User: The target is Cse2/CasB, a type I-E CRISPR-associated protein from Alphaproteobacteria. Where does this 66-residue minibinder sit on it?

Target: MPSSQQADNPGVIALRAAGEIGRLGTGELAELRRARVLAEIPAYWRVTVRAGVPETEDWQAILRIFSILTPRGAPEERKPLHDKARPWGAVLCDGGDLGWRAEGETPKPRLLSEARLAQLLAARGAMRRTLMIRAARMLAATRNPGDGVNVAQIAWSLIAPDRPEIIARDYYHRLDRPTRTVNEETPANG

Starting binder: SMTPAEQAQEAFAHLKEAILNRTKLTPKGERVVQEFLRKYSGSTDPKTASDVRKVKAMLAVVREQN

This is the structural model for those sequences.
């Protein structure tokens, strides 16, 4: 898998694939969301051909996650799924809610507990794919459908699972930094 | 010797190698796809039937591009 570093950047492929899924019609997206086997659906092949997606179990899981997270509705009204400002680890903490844990309030439950995060990051193979898909379903149930996530980090989490520190760092950075009133994040001259 | 189901799995793997990630079928690729469909479309083996559906889905998209 890593033998072709120049030709196969998972992040670039992920951005293309998320874009192609975001341009699918409502029926096509619904088909992908409900499919037991993605490769039986024509839209899957349209995405993989146009985006250059490898035919692997990891990439099938990645495309399933993107299908789960892509907003329903007409493609011309969808915001892009990819948002580089919303790291996967942070979203696993705050559930895509930027107002999560407002200062002075009782913290809302995290999307993933620390124990579940640890299980996800330690898991490999089929179990890791299962836990990532489960996290995506949990996220889709809690976040604003138009809010994005860093899709490159999602793909890297499955393709190169032995580098978990970025996800953990982003999760704990989010956990340790509650949302404050607007004036506290800007210098006094604001 | 391979069972009919194992033969189909091998043929599908070979077909994927011949045409996967291409936007256009070559004449060789077209022959491989048509031979696969000719031989396996009537199969009652669930995995083979699934592979046939995959090939049909793939072919539909390739033909849309051309």
């Amino acid at each position: 898998m890593p033998s072709s570093q120049q030709a196969d950047n998972p992040g670039v492929i992920a951005l293309r694939a998320a874009g192609e899924i975001g341009r699918l019609g409502t029926g096509e997206l619904a088909e992908l969301r409900r499919a037991r086997v993605l490769a039986e659906i024509p839209a899957y092949w349209r995405v993989t051909v146009r985006a250059g997606v490898p035919e692997t179990e990891d990439w099938q899981a990645i495309l399933r996650i993107f299908s789960i997270l892509t907003p329903r509705g007409a493609p011309e009204e969808r915001k892009p799924l990819h948002d580089k400002a919303r790291p996967w680890g942070a979203v696993l903490c705050d559930g895509g809610d930027l107002g999560w844990r407002a200062e002075g309030e009782t913290p809302k439950p995290r999307l993933l507990s620390e124990a579940r995060l640890a299980q996800l990051l330690a898991a490999r193979g089929a179990m890791r794919r299962t836990l990532m898909i489960r996290a995506a379903r949990m996220l889709a149930a809690t976040r604003n459908p138009g809010d994005g996530v860093n899709v490159a980090q999602i793909a890297w989490s499955l393709i190169a699972p032995d580098r978990p520190e970025i996800i953990a760092r982003d999760y704990y950075h989010r956990l340790d930094r509650p949302t404050r009133t607007v004036n506290e994040e800007t210098p006094a001259n604001g | 010797s391979m069972t009919p189901a194992e033969q189909a799995q091998e043929a599908f793997a070979h077909l994927k190698e011949a045409i996967l990630n291409r936007t256009k079928l070559t004449p060789k690729g077209e022959r491989v796809v048509q031979e696969f469909l000719r031989k396996y479309s009537g199969s009652t083996d669930p995995k083979t039937a699934s592979d046939v559906r995959k090939v049909k889905a793939m072919l539909a998209v390739v033909r849309e591009q051309n």

Expert: It lies, mainly through helix 3, on a largely helical site where the target's Pro42 and Trp45 offer nonpolar surface among charged Glu40, Arg46 and Glu55. All structures and binding effects here are computed, not measured.

User: Binder Lys54 rests against target Ala39 and Glu40, while Asn21 and Arg22 make no steady contact. Does N21E/R22A/K54Y sacrifice binding strength?

Expert: Yes, predicted strength falls sharply, and no reliable pose emerges. Losing positive charge beside target Glu40 may contribute.

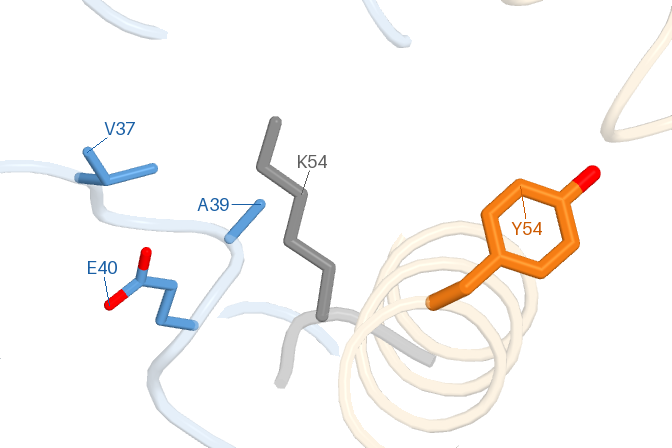
K54Y near target Val37, Ala39 and Glu40, with the old side chain gray, the new one orange and target residues blue. Dashes in these pictures mark polar contacts in a single prediction; the discussion ignores those that don't recur across predictions.

User: N21T/K54Y/E64Q also replaces binder Glu64, which salt-bridges target Arg46. Where does it stand against the running best?

Expert: Far behind in predicted binding, again without a trustworthy pose. Both designs share K54Y, casting suspicion on the bulky tyrosine, though neither isolates it.

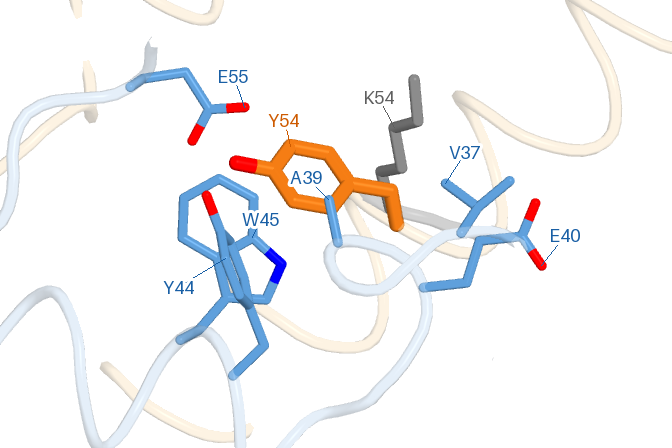
K54Y among target Ala39, Glu40, Tyr44 and Trp45.

User: Binder Val61 touches target Pro42, Trp45 and Arg46, Glu64 pairs with that arginine, and Glu17 has no steady partner. Would E17K/V61A/E64S raise or lower binding?

Expert: Raise it, the predictions suggest, so this becomes the running best. Ala61 keeps the contact with target Pro42, binder Ala60 joins it, and Ser64 hydrogen-bonds to target Arg46. Lys17 stays uninvolved. Smaller side chains may let helix 3 settle closer.

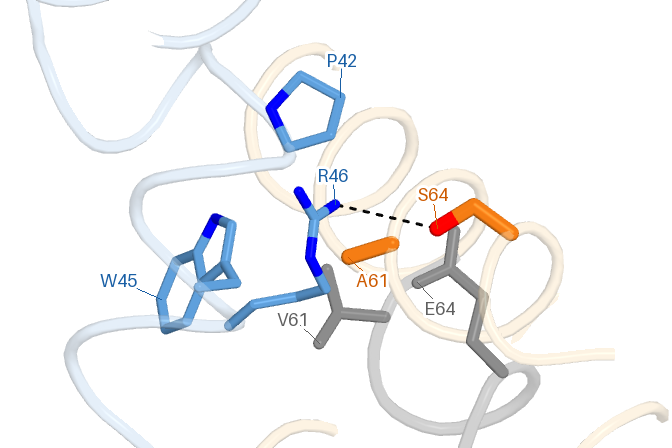
V61A/E64S beside target Pro42, Trp45 and Arg46.

User: Binder Arg53 salt-bridges target Glu40, Lys54 touches target Ala39, and Met58 lies against target Trp45. With R53Y/K54L/M58W, is binding tightened or loosened?

Expert: Loosened greatly, by prediction, with no dependable pose. Tyrosine cannot keep the salt bridge, and tryptophan may crowd the target's own ring.

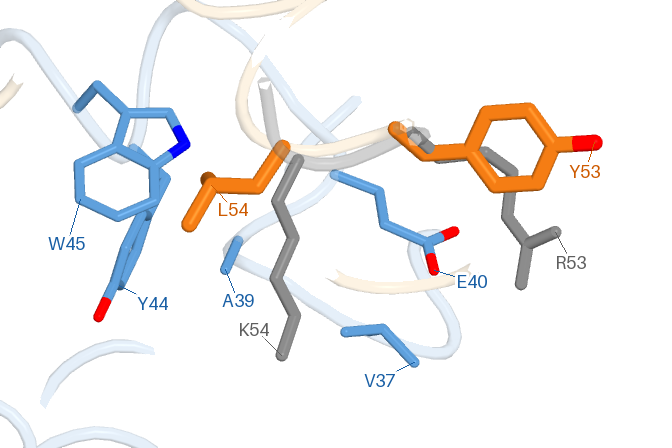
R53Y/K54L near target Ala39, Glu40 and Trp45.

User: Binder Lys16 touches target Trp45 and salt-bridges target Glu55, while Met58 and Ser64 meet target Trp45 and Arg46. Does K16G/M58I/S64V hold on as well?

Expert: No, it is predicted to hold far less well, and its placement is uncertain. Glycine forfeits the charge and may destabilize helix 1, while valine lacks serine's hydrogen-bonding hydroxyl.

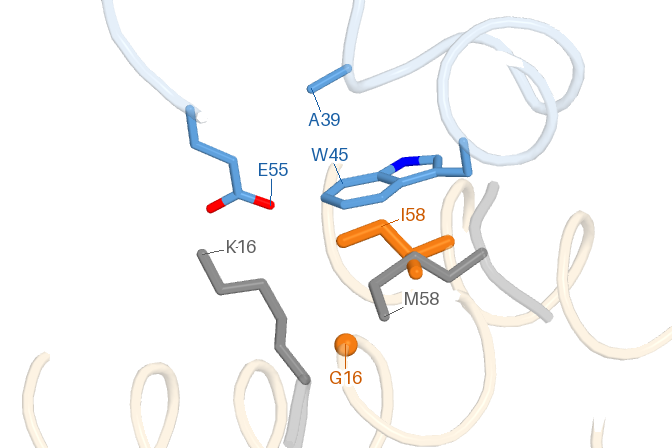
K16G/M58I with target Ala39, Trp45 and Glu55.

User: Binder Phe12 grazes target Trp45, Lys16 pairs with target Glu55, and Ala61 sits on target Pro42. Does F12Y/K16N/A61Q cost binding strength?

Expert: Yes, the computed loss is large, with no convincing pose. Asparagine is probably too short to replace lysine, and glutamine may not fit alanine's space.

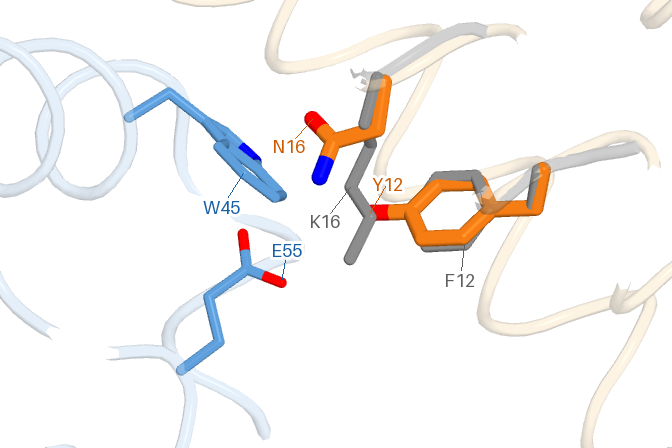
F12Y/K16N near target Trp45 and Glu55.

User: Binder Ser1 has no steady contact, Phe12 skims target Trp45, and Met58 presses on it. Where does S1G/F12M/M58L stand?

Expert: Far ahead in predicted binding, making it the running best. Leu58 still meets target Trp45, while Gly1 and Met12 have no steady partners. In helix 1, Lys16 gains target Val49, and Ile19 gains target Arg46 and Val49. Lys16 stops packing against target Glu55 but keeps the salt bridge, and binder Ser50 loses its hydrogen bond to target Glu40. Compact leucine, or removal of the phenyl ring, may let helix 1 seat better.

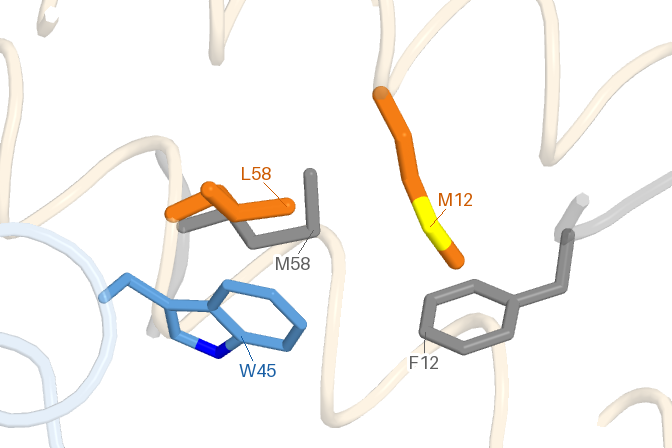
F12M/M58L beside target Trp45.

User: Binder Leu58 covers target Trp45, and Ala60 and Ala61 touch target Pro42. Would L58H/A60N/A61S raise or lower binding?

Expert: It is expected to lower it greatly. All three keep their partners, Ser61 adds a hydrogen bond to the proline's backbone, and binder Lys54 salt-bridges target Glu55. However, binder Lys16, Lys54 and Ala57 lose target Trp45, Ala39 and Pro42, respectively. Polar groups probably suit this nonpolar patch poorly.

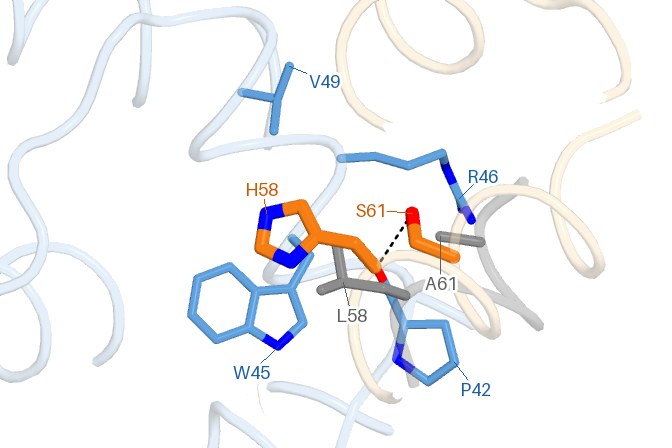
L58H/A61S with target Pro42, Trp45, Arg46 and Val49.

User: Binder Ile19 touches target Arg46 and Val49, Lys54 target Ala39 and Trp45, and Ala61 target Pro42. Does I19L/K54E/A61V tighten or loosen binding?

Expert: Modelled binding loosens sharply, leaving no reliable pose. Glutamate may be repelled by the target's nearby acids, and valine may undo the close fit.

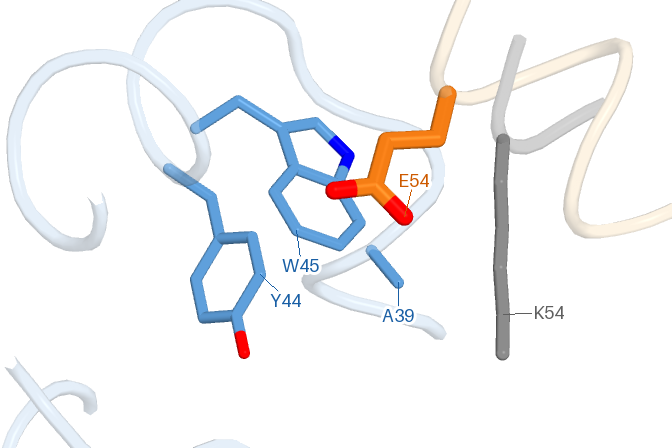
K54E near target Ala39, Tyr44 and Trp45.

User: I19T/R22V/A60S changes that same Ile19, the loop's Arg22 against target Arg50, and Ala60 on target Pro42. Does it hold on as well?

Expert: No, its predicted hold is much weaker. Thr19 loses steady contact, though Val22 reaches target Val49 and Ser60 keeps the proline. Losing isoleucine's nonpolar bulk may outweigh any relief of repulsion between the arginines.

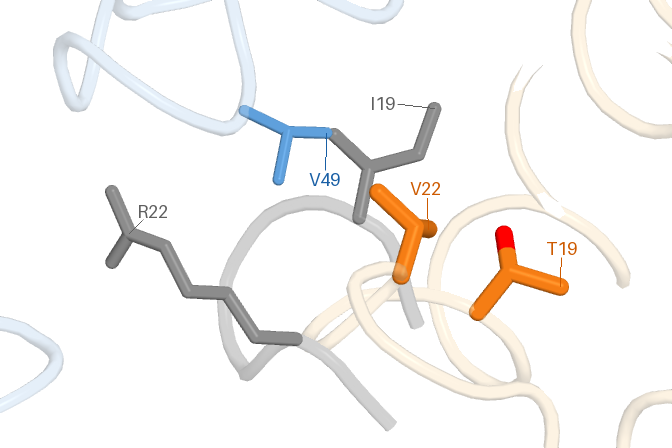
I19T/R22V beside target Val49.

User: Binder Ile19 and Ser64 both contact target Arg46, and Leu58 meets target Trp45. Does I19F/L58F/S64Q sacrifice strength?

Expert: Yes, a great deal, as modelled. Phe58 and Gln64 keep those partners, but the binder shifts and Phe19 has none. Binder Lys16 loses target Trp45 and Val49, and binder Leu20 trades that valine for the tryptophan. The rings may be too large for the earlier fit.

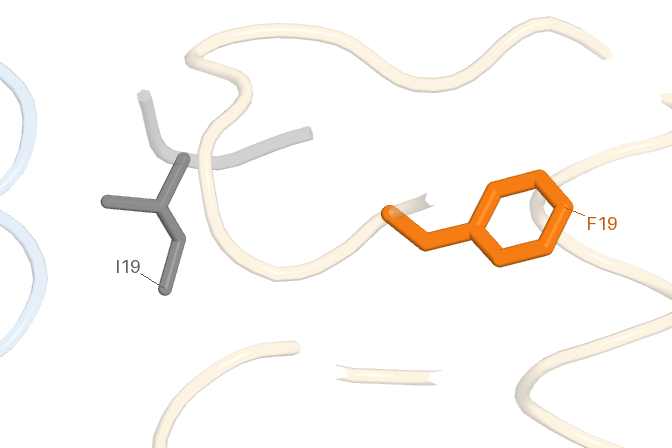
I19F in the binder.

User: Binder Lys16 spans target Trp45, Val49 and Glu55, Ala57 touches target Glu40 and Pro42, and Leu58 meets target Trp45. Where does K16Y/A57L/L58I stand?

Expert: Far behind the running best, by prediction. Ile58 keeps its partner, but Tyr16 retains only target Val49, and Leu57 merely brushes target Ala39 and Trp45. Binder Arg53 loses its salt bridge to target Glu40, suggesting that Leu57 wedges helix 3 away.

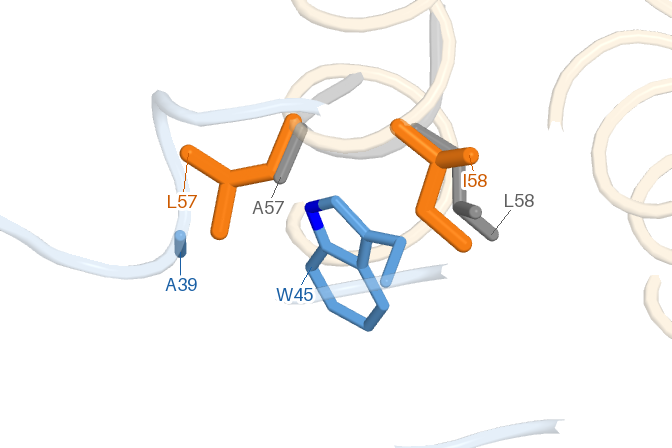
A57L/L58I near target Ala39 and Trp45.

User: Binder Lys16, Arg22 and Arg53 contact target Glu55, Arg50 and Glu40, respectively. Would K16G/R22K/R53P raise or lower binding?

Expert: Lower it steeply, the predictions say, with no settled pose. Both salt-bridging side chains disappear, and glycine and proline probably weaken their helices.

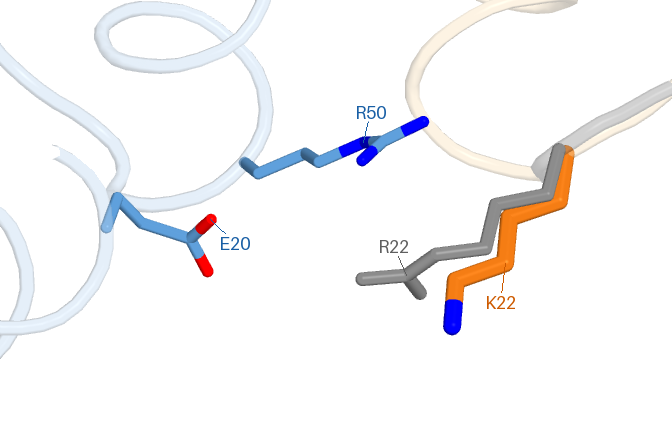
R22K near target Glu20 and Arg50.

User: K16W/R22Q/A57Y changes the same Lys16 and Arg22, plus Ala57 against target Glu40 and Pro42. Is binding tightened or loosened?

Expert: Predicted binding is greatly loosened, with no credible placement. Tryptophan cannot pair with target Glu55 as lysine does, and tyrosine probably overfills alanine's space.

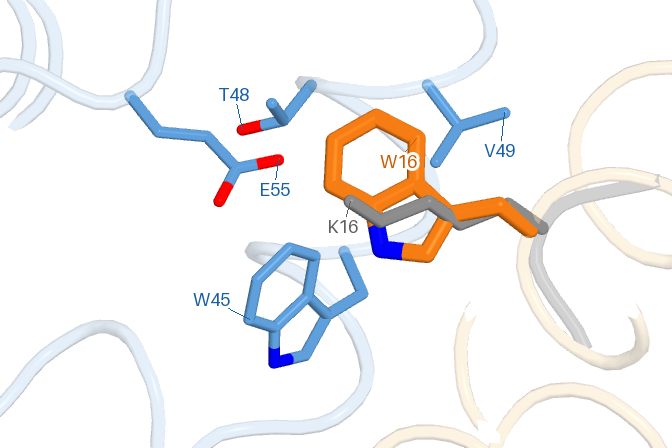
K16W among target Trp45, Thr48, Val49 and Glu55.

User: Binder Gln9 and Glu10 in helix 1, and Lys39 in helix 2, make no steady target contact. Does Q9R/E10R/K39E hold on as well?

Expert: Yes, about as well by prediction, so the running best stays. The new side chains also remain off the interface, which likely explains why their charges matter little.

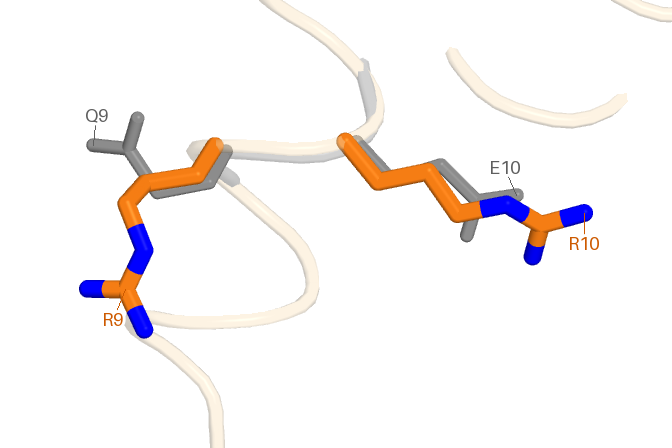
Q9R/E10R in the binder.

User: Which design is best overall?

Expert: The one carrying E17K/V61A/E64S and S1G/F12M/M58L, predicted to bind far better than the start.

Final binder: GMTPAEQAQEAMAHLKKAILNRTKLTPKGERVVQEFLRKYSGSTDPKTASDVRKVKALLAAVRSQN

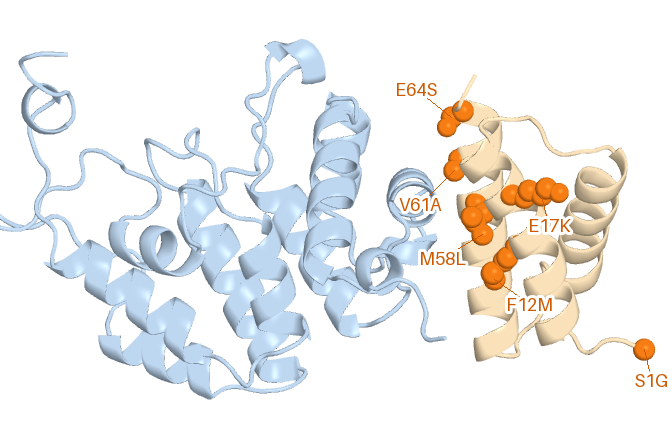
The final complex, with the target pale blue, the binder pale orange and side chains that differ from the start as orange spheres.

User: What does this target want from a binder?

Expert: The predictions favor compact nonpolar packing bordered by positive charges. Binder Leu58 covers target Trp45, binder Ile19 and Leu20 meet target Val49, and small alanines at 57, 60 and 61 fit around target Pro42. Binder Lys16 and Arg53 pair with target Glu55 and Glu40, while binder Lys54 lies along target Ala39 and Trp45. Binder Ser64 hydrogen-bonds to target Arg46, as Gln65 and the Ile19 backbone do to target Arg50.

They disfavor designs that remove those positive charges, enlarge positions 57 or 61, put aromatic rings at 19 or 58, make the central patch polar, or place glycine or proline within the contacting helices. Because replacements always come in groups, each position's preference remains an inference.